Mutating a nanobody against a plant glutathione transferase

Target, a glutathione transferase from the Asteraceae: MPNDAYEKAQARFWVKFIAEKCHRAIFKVISSHGEEQAVAEAHEQLQFLENELNVRGNKFFGGDNIGLVDICAGYTVFWAGAAEEAIGTEVVVTKDKFPKIREWCDNCINCQVVKDGLPPRESLVAYYKGWFGKP

Starting binder, a nanobody: QVQLVESGGGLVQAGDSLRLSCAASGRLDDDLILGWFRQAPGKERERVASILWSGPKTDYADSVKGRFTISRDNAKRTLYLQMNTLKPEDTAVYYCAANDWYSNSYWGQGTQVTVSS

The predicted pose of the binder on its target:
């Protein structure tokens, strides 16, 4: 298992970036019911991740094997999709704009270690309807 | 990380007004969304109103629009629900709640509001 300082620093950076920039921006889209500025901000942050995944060119973030970034953040599309369904907004992470993020997340959620951390999708939809859905 | 304590519930007559308060402690981020939820006997919990901690946006359930007003006082770290023209169908346990950008929810223990005819 590679443990060099560079790989560890990259993993920590991207876990933090995805959580604090990508997920936070998607949350603003959800909580604003798809406001244009929130969508534009989310696209901007997601583009950084899309570019990085393109440059790496791997099945998983760090290579052929699942790693920290994948486990911590590979559920992004699953989570966003459930939330978007719950409030009736358009999909933010589209296949046209973010094909690498979608492909990467699909690879991740098909791994048991990621699946074990996911709630049933219908439960997640109900949760977001309770908080952000129109009554 | 966020603790919420409701107060102001009680027994009132139909047509009366009541003001609920929710004291918030802990870390209150700018992206925090606060709200009031209620659960009547035999019913699922429903959102009544919500407000951004650091912005003007509010949202209301159709059943309370025009009668209830959500507000906040950031200096006192307090969320309010002004309930006017109360009806027996407003009888419920009212919960103060918060949700952060990590999608974590925080809930108070609830305060009973009973509206008699």
């Amino acid at each position: 298992m590679p443990n060099d300082a560079y790989e560890k620093a990259q993993a920590r950076f991207w876990v933090k970036f995805i959580a604090e920039k990508c997920h936070r921006a998607i949350f603003k889209v959800i909580s604003s019911h798809g406001e244009e500025q929130a969508v534009a901000e989310a696209h901007e942050q997601l583009q950084f991740l899309e570019n990085e995944l393109n440059v790496r060119g791997n099945k998983f973030f760090g290579g052929d094997n699942i790693g920290l970034v994948d486990i911590c953040a590979g559920y992004t599309v699953f989570w966003a999709g459930a939330a978007e369904e719950a409030i009736g907004t358009e999909v933010v992470v589209t296949k046209d704009k973010f094909p690498k993020i979608r492909e990467w997340c699909d690879n991740c959620i098909n791994c048991q270690v990621v699946k074990d951390g996911l709630p049933p999708r219908e439960s997640l939809v109900a949760y977001y309807k309770g908080w952000f859905g129109k009554p | 990380q966020v603790q919420l304590v409701e107060s102001g519930g009680g027994l009132v007559q139909a047509g009366d007004s009541l003001r609920l308060s929710c004291a918030a402690s802990g870390r209150l981020d700018d992206d925090l969304i606060l709200g009031w939820f209620r659960q009547a006997p035999g019913k699922e919990r429903e959102r009544v109103a919500s407000i951004l901690w650091s912005g003007p946006k509010t949202d209301y359930a159709d059943s309370v629009k025009g009668r209830f007003t959500i507000s906040r006082d950031n200096a006192k770290r307090t969320l309010y629900l002004q309930m006017n023209t109360l009806k027996p169908e407003d009888t419920a346990v009212y919960y103060c709640a918060a949700n952060d950008w990590y999608s974590n929810s925080y809930w108070g223990q609830g305060t009973q509001v009973t509206v008699s005819s």

The site is mostly helical and includes target residues from Ala19 to His33 and from Tyr127 to Pro135, along with Trp79. Numbering is sequential along each chain, with no antibody scheme. All structures and binding changes here are computed, not measured. Each trial mutates the best design so far and is compared with it.

Q: Is N104D+S105L, in the binder's CDR3 loop, predicted to be neutral for binding?

A: No, it is detrimental and is dropped. The pair adds a negative charge and replaces a hydroxyl with a hydrophobic branch. Neither this variant nor the starting design can be placed reliably on the target, so contacts offer no explanation.

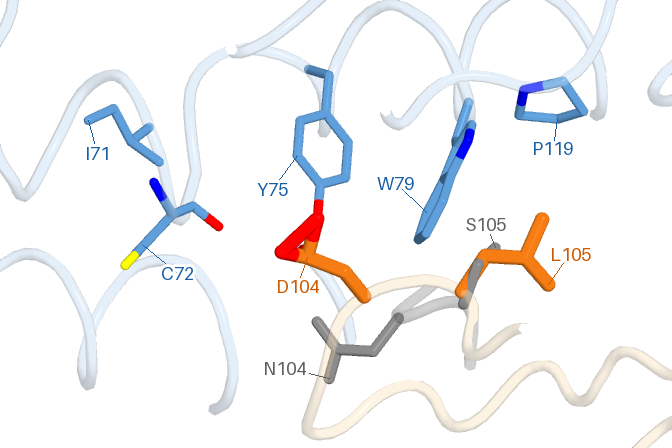
N104D+S105L near target Tyr75 and Trp79, with the old binder laid onto the new pose, old side chains gray, new ones orange and target residues blue. Here and below, any dashes link polar atoms that lie close in one sampled model; a bond that most other predictions lack is treated as absent in the text.

Q: Could S103A, in CDR3, give a tighter predicted hold?

A: No, the hold stays similar, and the binder keeps Ser103. Alanine removes a hydroxyl, but with both poses uncertain, this says little about that group's value.

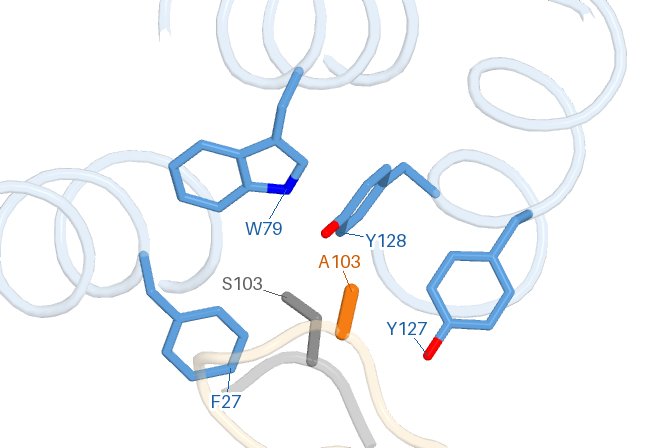
S103A with target Trp79, Tyr127 and Tyr128.

Q: Does predicted binding go down after K57S, in CDR2?

A: Yes, it goes down, and Lys57 stays. Serine gives up the binder lysine's reach and positive charge, though no dependable pose shows whether either is the cause.

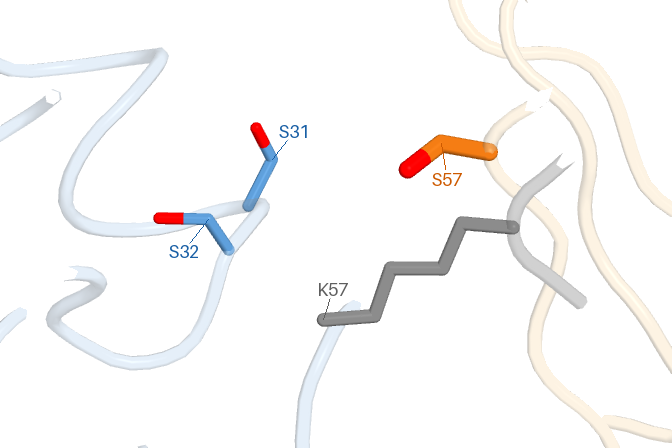
K57S with target Ser31 and Ser32.

Q: What is the predicted effect of S103I+S105I, in CDR3?

A: Negative, so both serines remain. Two small polar side chains become bulky and hydrophobic, but the placement is still unresolved and neither can be singled out.

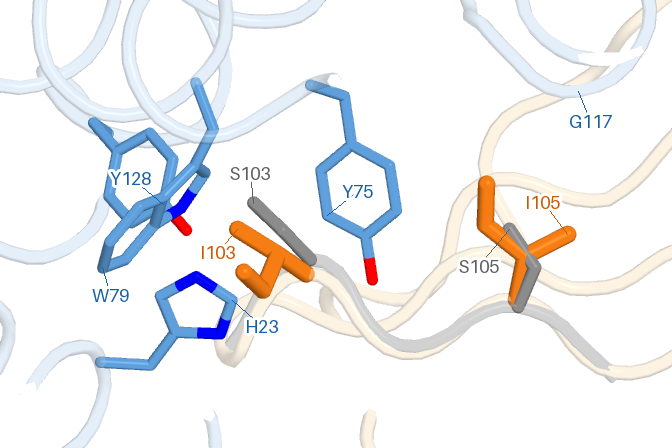
S103I+S105I near target Tyr75, Trp79 and Tyr128, with the old binder laid onto the new pose.

Q: Is A98I, in CDR3, a neutral change for predicted binding?

A: No, it is beneficial and carries forward. The binder now has a credible pose. Its Ile98 only grazes target Trp131, so the benefit may be indirect, perhaps through the shape of the loop.

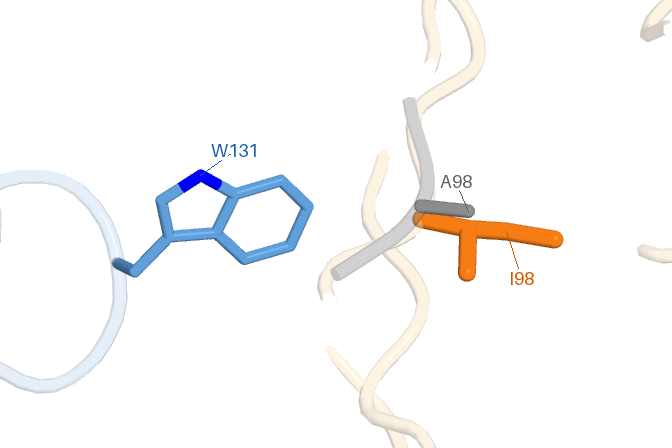
A98I with target Trp131.

Q: Could A97L, next door in CDR3, tighten the modelled hold?

A: No, the hold is far looser, and Ala97 stays. That binder alanine rests against target Trp131, and with leucine the pose becomes unreliable. There is probably little room beside the ring for more than a methyl group.

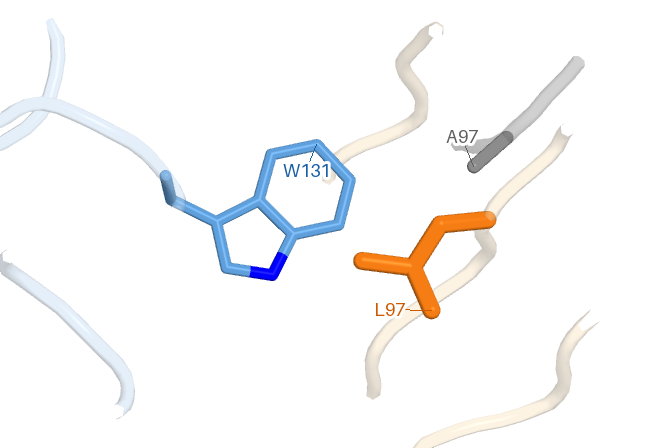
A97L with target Trp131.

Q: Does predicted binding fall after D31P+K57D, in CDR1 and CDR2?

A: Yes, steeply, and the pair is discarded. Binder Asp31 forms salt bridges with target Arg24 and Lys28, while binder Lys57 hydrogen-bonds to target His33 and the Ser32 backbone. Proline cannot form salt bridges, and aspartate lacks lysine's donor group. No clear pose survives, and either mutation could be responsible.

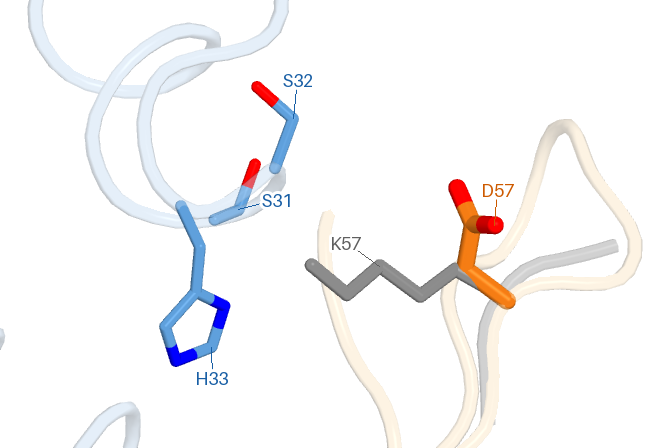
K57D with target Ser31, Ser32 and His33, the variant laid onto the earlier design's pose.

Q: What is the computed effect of D31E, in CDR1?

A: Negative, so Asp31 is retained. Glutamate keeps the charge that complements target Arg24 and Lys28, yet the pose becomes doubtful. Length apparently matters too, perhaps because aspartate also fits closely against target Phe27 and Lys28.

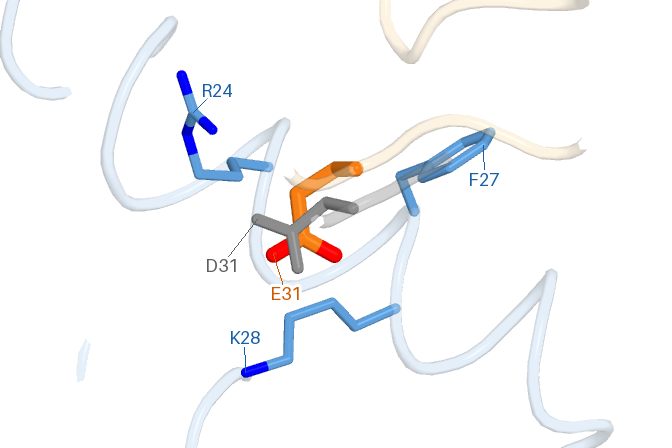
D31E with target Arg24, Phe27 and Lys28.

Q: Is D29Q+K57H, in CDR1 and CDR2, expected to leave binding unchanged?

A: No, it is detrimental and is set aside. Glutamine removes the charge behind binder Asp29's salt bridge to target Arg24, and histidine may not reach target Ser32 and His33 as lysine does. The variant's placement is uncertain, and the two effects cannot be separated.

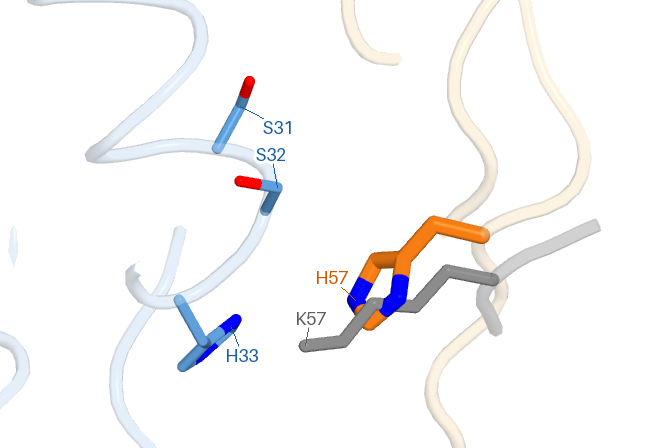
K57H with target Ser31, Ser32 and His33.

Q: Could A97L+S103Y, in CDR3, strengthen the predicted hold?

A: No, it is much looser, and neither is kept. Binder Ser103 lies against target Trp79 and hydrogen-bonds to Tyr128 and, through its backbone, Tyr127. Tyrosine might crowd that spot, but A97L alone already unsettles the pose, so S103Y cannot be judged.

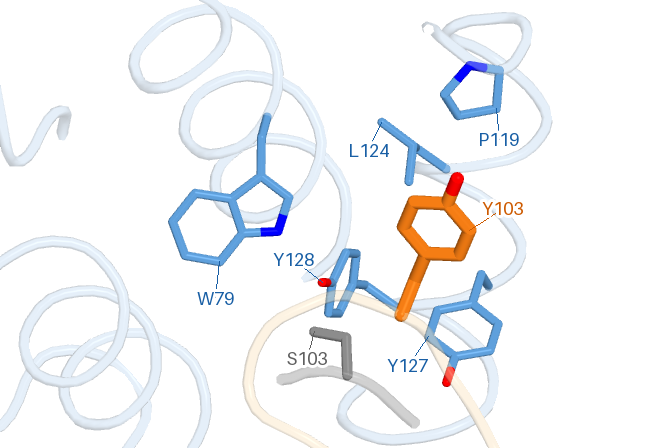
S103Y with target Trp79, Tyr127 and Tyr128.

Q: Does modelled binding drop after N99D, in CDR3?

A: Yes, it drops, and Asn99 stays. This binder asparagine hydrogen-bonds to target Tyr127 and leans on Trp131. Aspartate is similar in size but leaves no trustworthy pose, plausibly because a charge is costly to bury among aromatic rings.

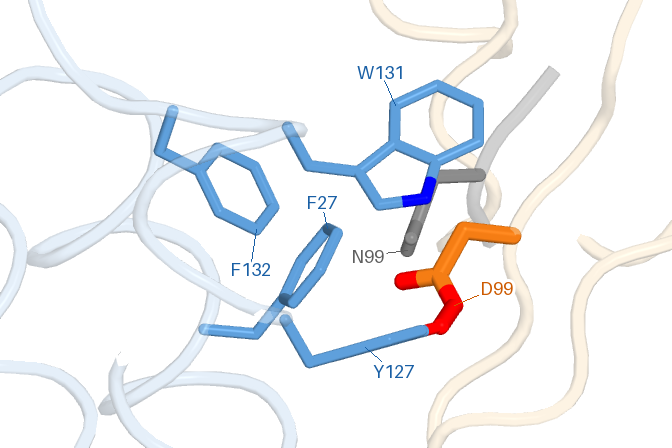
N99D with target Phe27, Tyr127, Trp131 and Phe132.

Q: How does I33V, in CDR1, affect predicted binding?

A: Positive, and it joins the best design so far. Binder Val33 keeps isoleucine's contacts with target Trp131 and Phe132 and adds Phe27. Binder Asn99 also gains Phe27 and Phe132, although Lys57 loses its hydrogen bond to the target's Ser32 backbone. The smaller side chain seems to let the aromatic patch nestle closer.

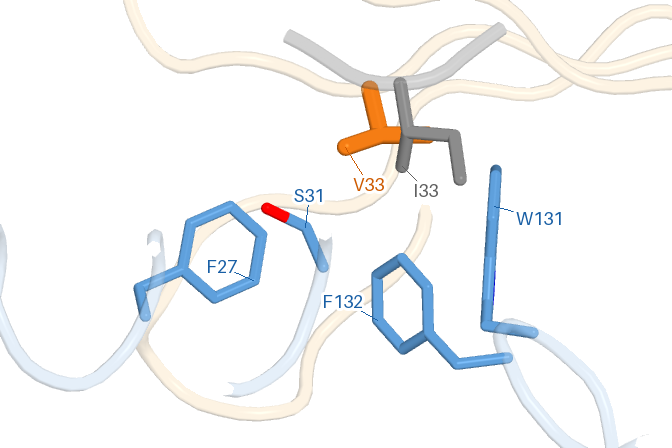
I33V with target Phe27, Trp131 and Phe132.

Q: Is V33Y+L34W, in CDR1, neutral in the prediction?

A: No, it is detrimental and goes no further. Binder Tyr33 adds contact with target Ser31 and a hydrogen bond to the Trp131 backbone. However, Trp34 loses leucine's faint contact with Trp131, and binder Asn99 parts from target Phe27. The added bulk may disturb the fit, though neither mutation is tested alone.

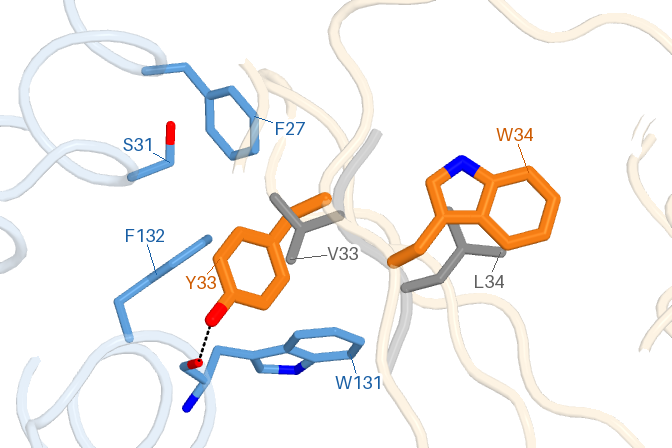
V33Y+L34W with target Phe27, Ser31, Trp131 and Phe132.

Q: Could N99I, in CDR3, make the computed hold tighter?

A: Yes, far tighter, and it is kept. Binder Ile99 meets the same target rings as asparagine: Phe27, Tyr127, Trp131 and Phe132. It gives up the hydrogen bond to Tyr127, but binder Ser105 now rests on that tyrosine and makes a backbone hydrogen bond to it. A hydrophobic side chain evidently suits this pocket, even though binder Asp31 loses its salt bridge to target Lys28.

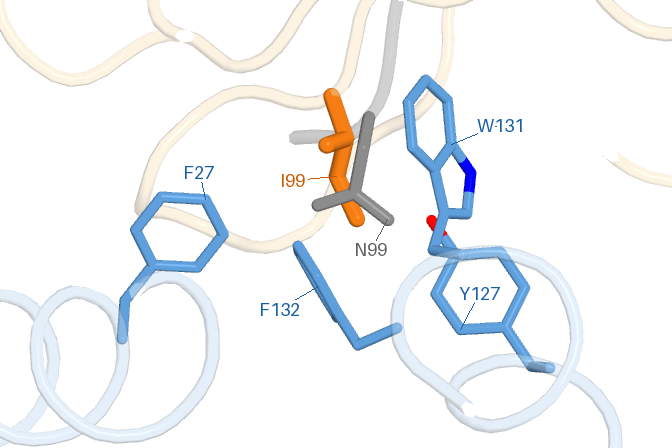
N99I with target Phe27, Tyr127, Trp131 and Phe132.

Q: Does predicted binding decline after W101D, in CDR3?

A: Yes, it declines, and Trp101 stays. The binder tryptophan spans target Ala19, Glu20, Arg24 and Phe27. Aspartate gains a salt bridge to Arg24 but leaves Ala19 and Glu20, while binder Asp31 loses its own bridge to Arg24 and its contact with Lys28. Broad coverage appears to be traded for a merely relocated charge pair.

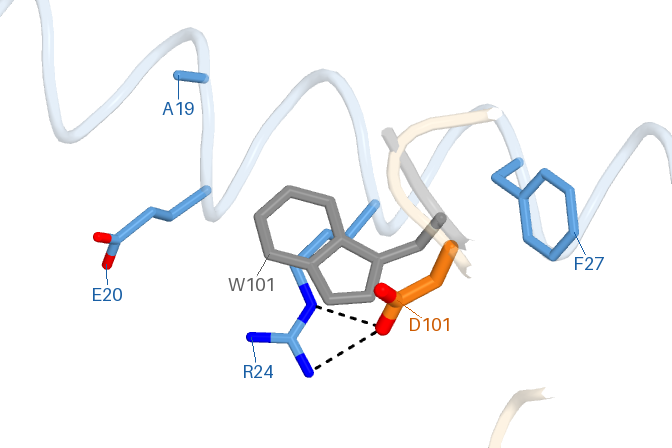
W101D with target Ala19, Glu20, Arg24 and Phe27.

Q: What is the predicted effect of K57R+I98A, in CDR2 and CDR3?

A: Positive, and both carry forward, undoing the earlier A98I. Where lysine hydrogen-bonds to the target's Ser32 backbone, binder Arg57 bonds to the Ser31 backbone and to His33 while resting against Ser32. Binder position 98 just brushes target Trp131 either way. Arginine's extra donors are a plausible cause, but this trial does not isolate them.

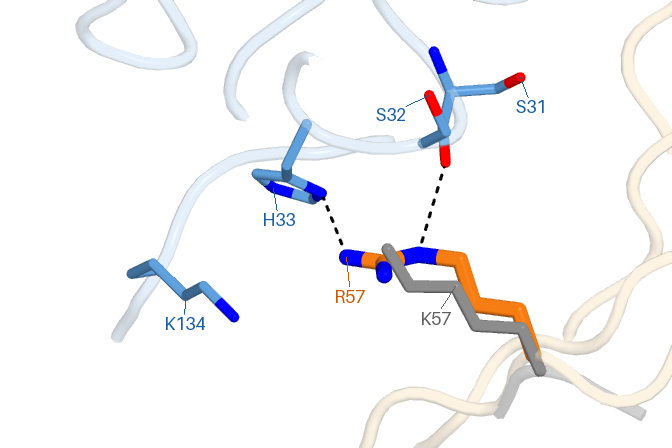
K57R with target Ser31, Ser32 and His33.

Q: Is I99Y, in CDR3, predicted to be a neutral change?

A: No, it is strongly detrimental, and Ile99 remains. Binder Tyr99 keeps the aromatic neighbors and adds a hydrogen bond to target Tyr128. Meanwhile binder Arg47 loses its bond to the target's Gly130 backbone, and binder Ser103 loses its backbone bond to Tyr127 and its snug fit against Tyr128. The ring is probably too large for the pocket.

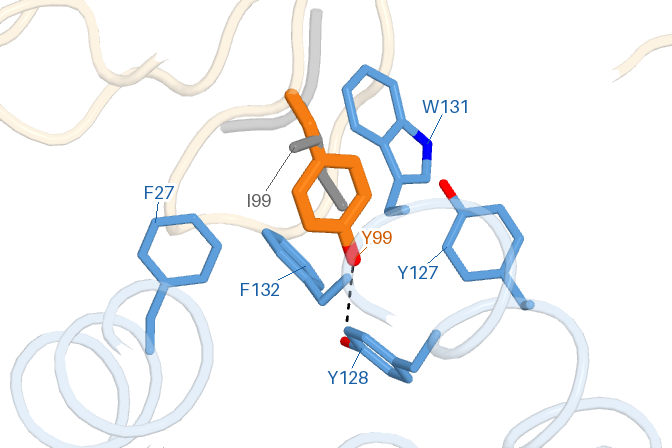
I99Y with target Phe27, Tyr127, Tyr128, Trp131 and Phe132.

Q: Could S54G, in CDR2, improve the predicted hold?

A: No, it stays similar, and Ser54 is kept. Neither serine nor glycine has lasting contact with the target. Binder Asp29 gains a salt bridge to target Arg24, without a clear benefit.

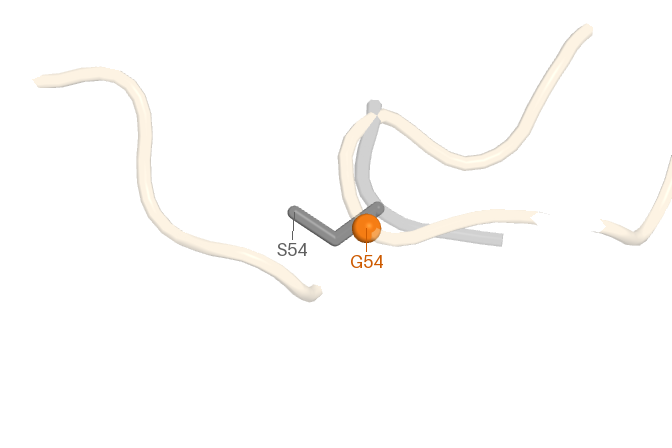
S54G, with no target residue close enough to be drawn.

The best design overall carries I33V+K57R+N99I. It has a well-defined modelled interface and is predicted to bind far better than the start.

Final sequence: QVQLVESGGGLVQAGDSLRLSCAASGRLDDDLVLGWFRQAPGKERERVASILWSGPRTDYADSVKGRFTISRDNAKRTLYLQMNTLKPEDTAVYYCAAIDWYSNSYWGQGTQVTVSS

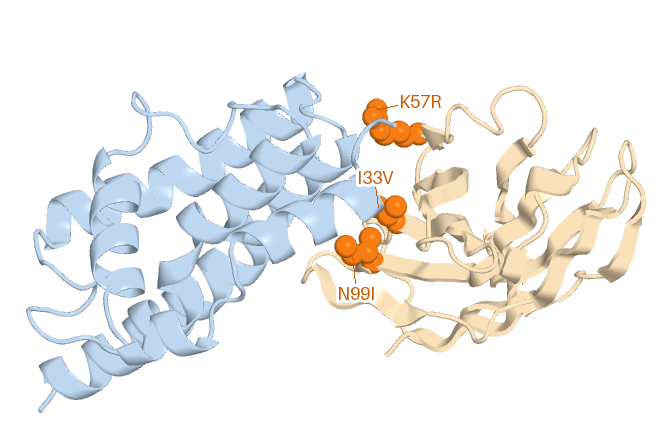
The final complex, with the target pale blue, the binder pale orange and side chains that differ from the start as orange spheres.

The predictions favor compact hydrophobic side chains against the target's aromatic patch of Phe27, Tyr127, Trp131 and Phe132. Binder Val33 and Ile99 fill that role, with little Ala97 and framework Phe37 beside Trp131. A large ring is favored at binder position 101, where tryptophan lies across the target helix from Ala19 to Phe27.

Around this core, the predictions favor well-placed polar groups. Binder Asp31 pairs with target Arg24, and a long, positive side chain at 57 reaches target Ser31 to His33. Framework Arg47 hydrogen-bonds to the target backbone at Gly130, Trp131 and Gly133, while binder Ser103 bonds to Tyr127 and Tyr128, and Ser105 to Tyr127 and Trp131, although these modelled bonds are not individually shown to be essential.

The predictions disfavor extra bulk at binder position 97, tyrosine or a negative charge at 99, a longer acid at 31 and aspartate at 101. Against this target, a new hydrogen bond or salt bridge is not expected to help if it costs the close fit of its neighbors.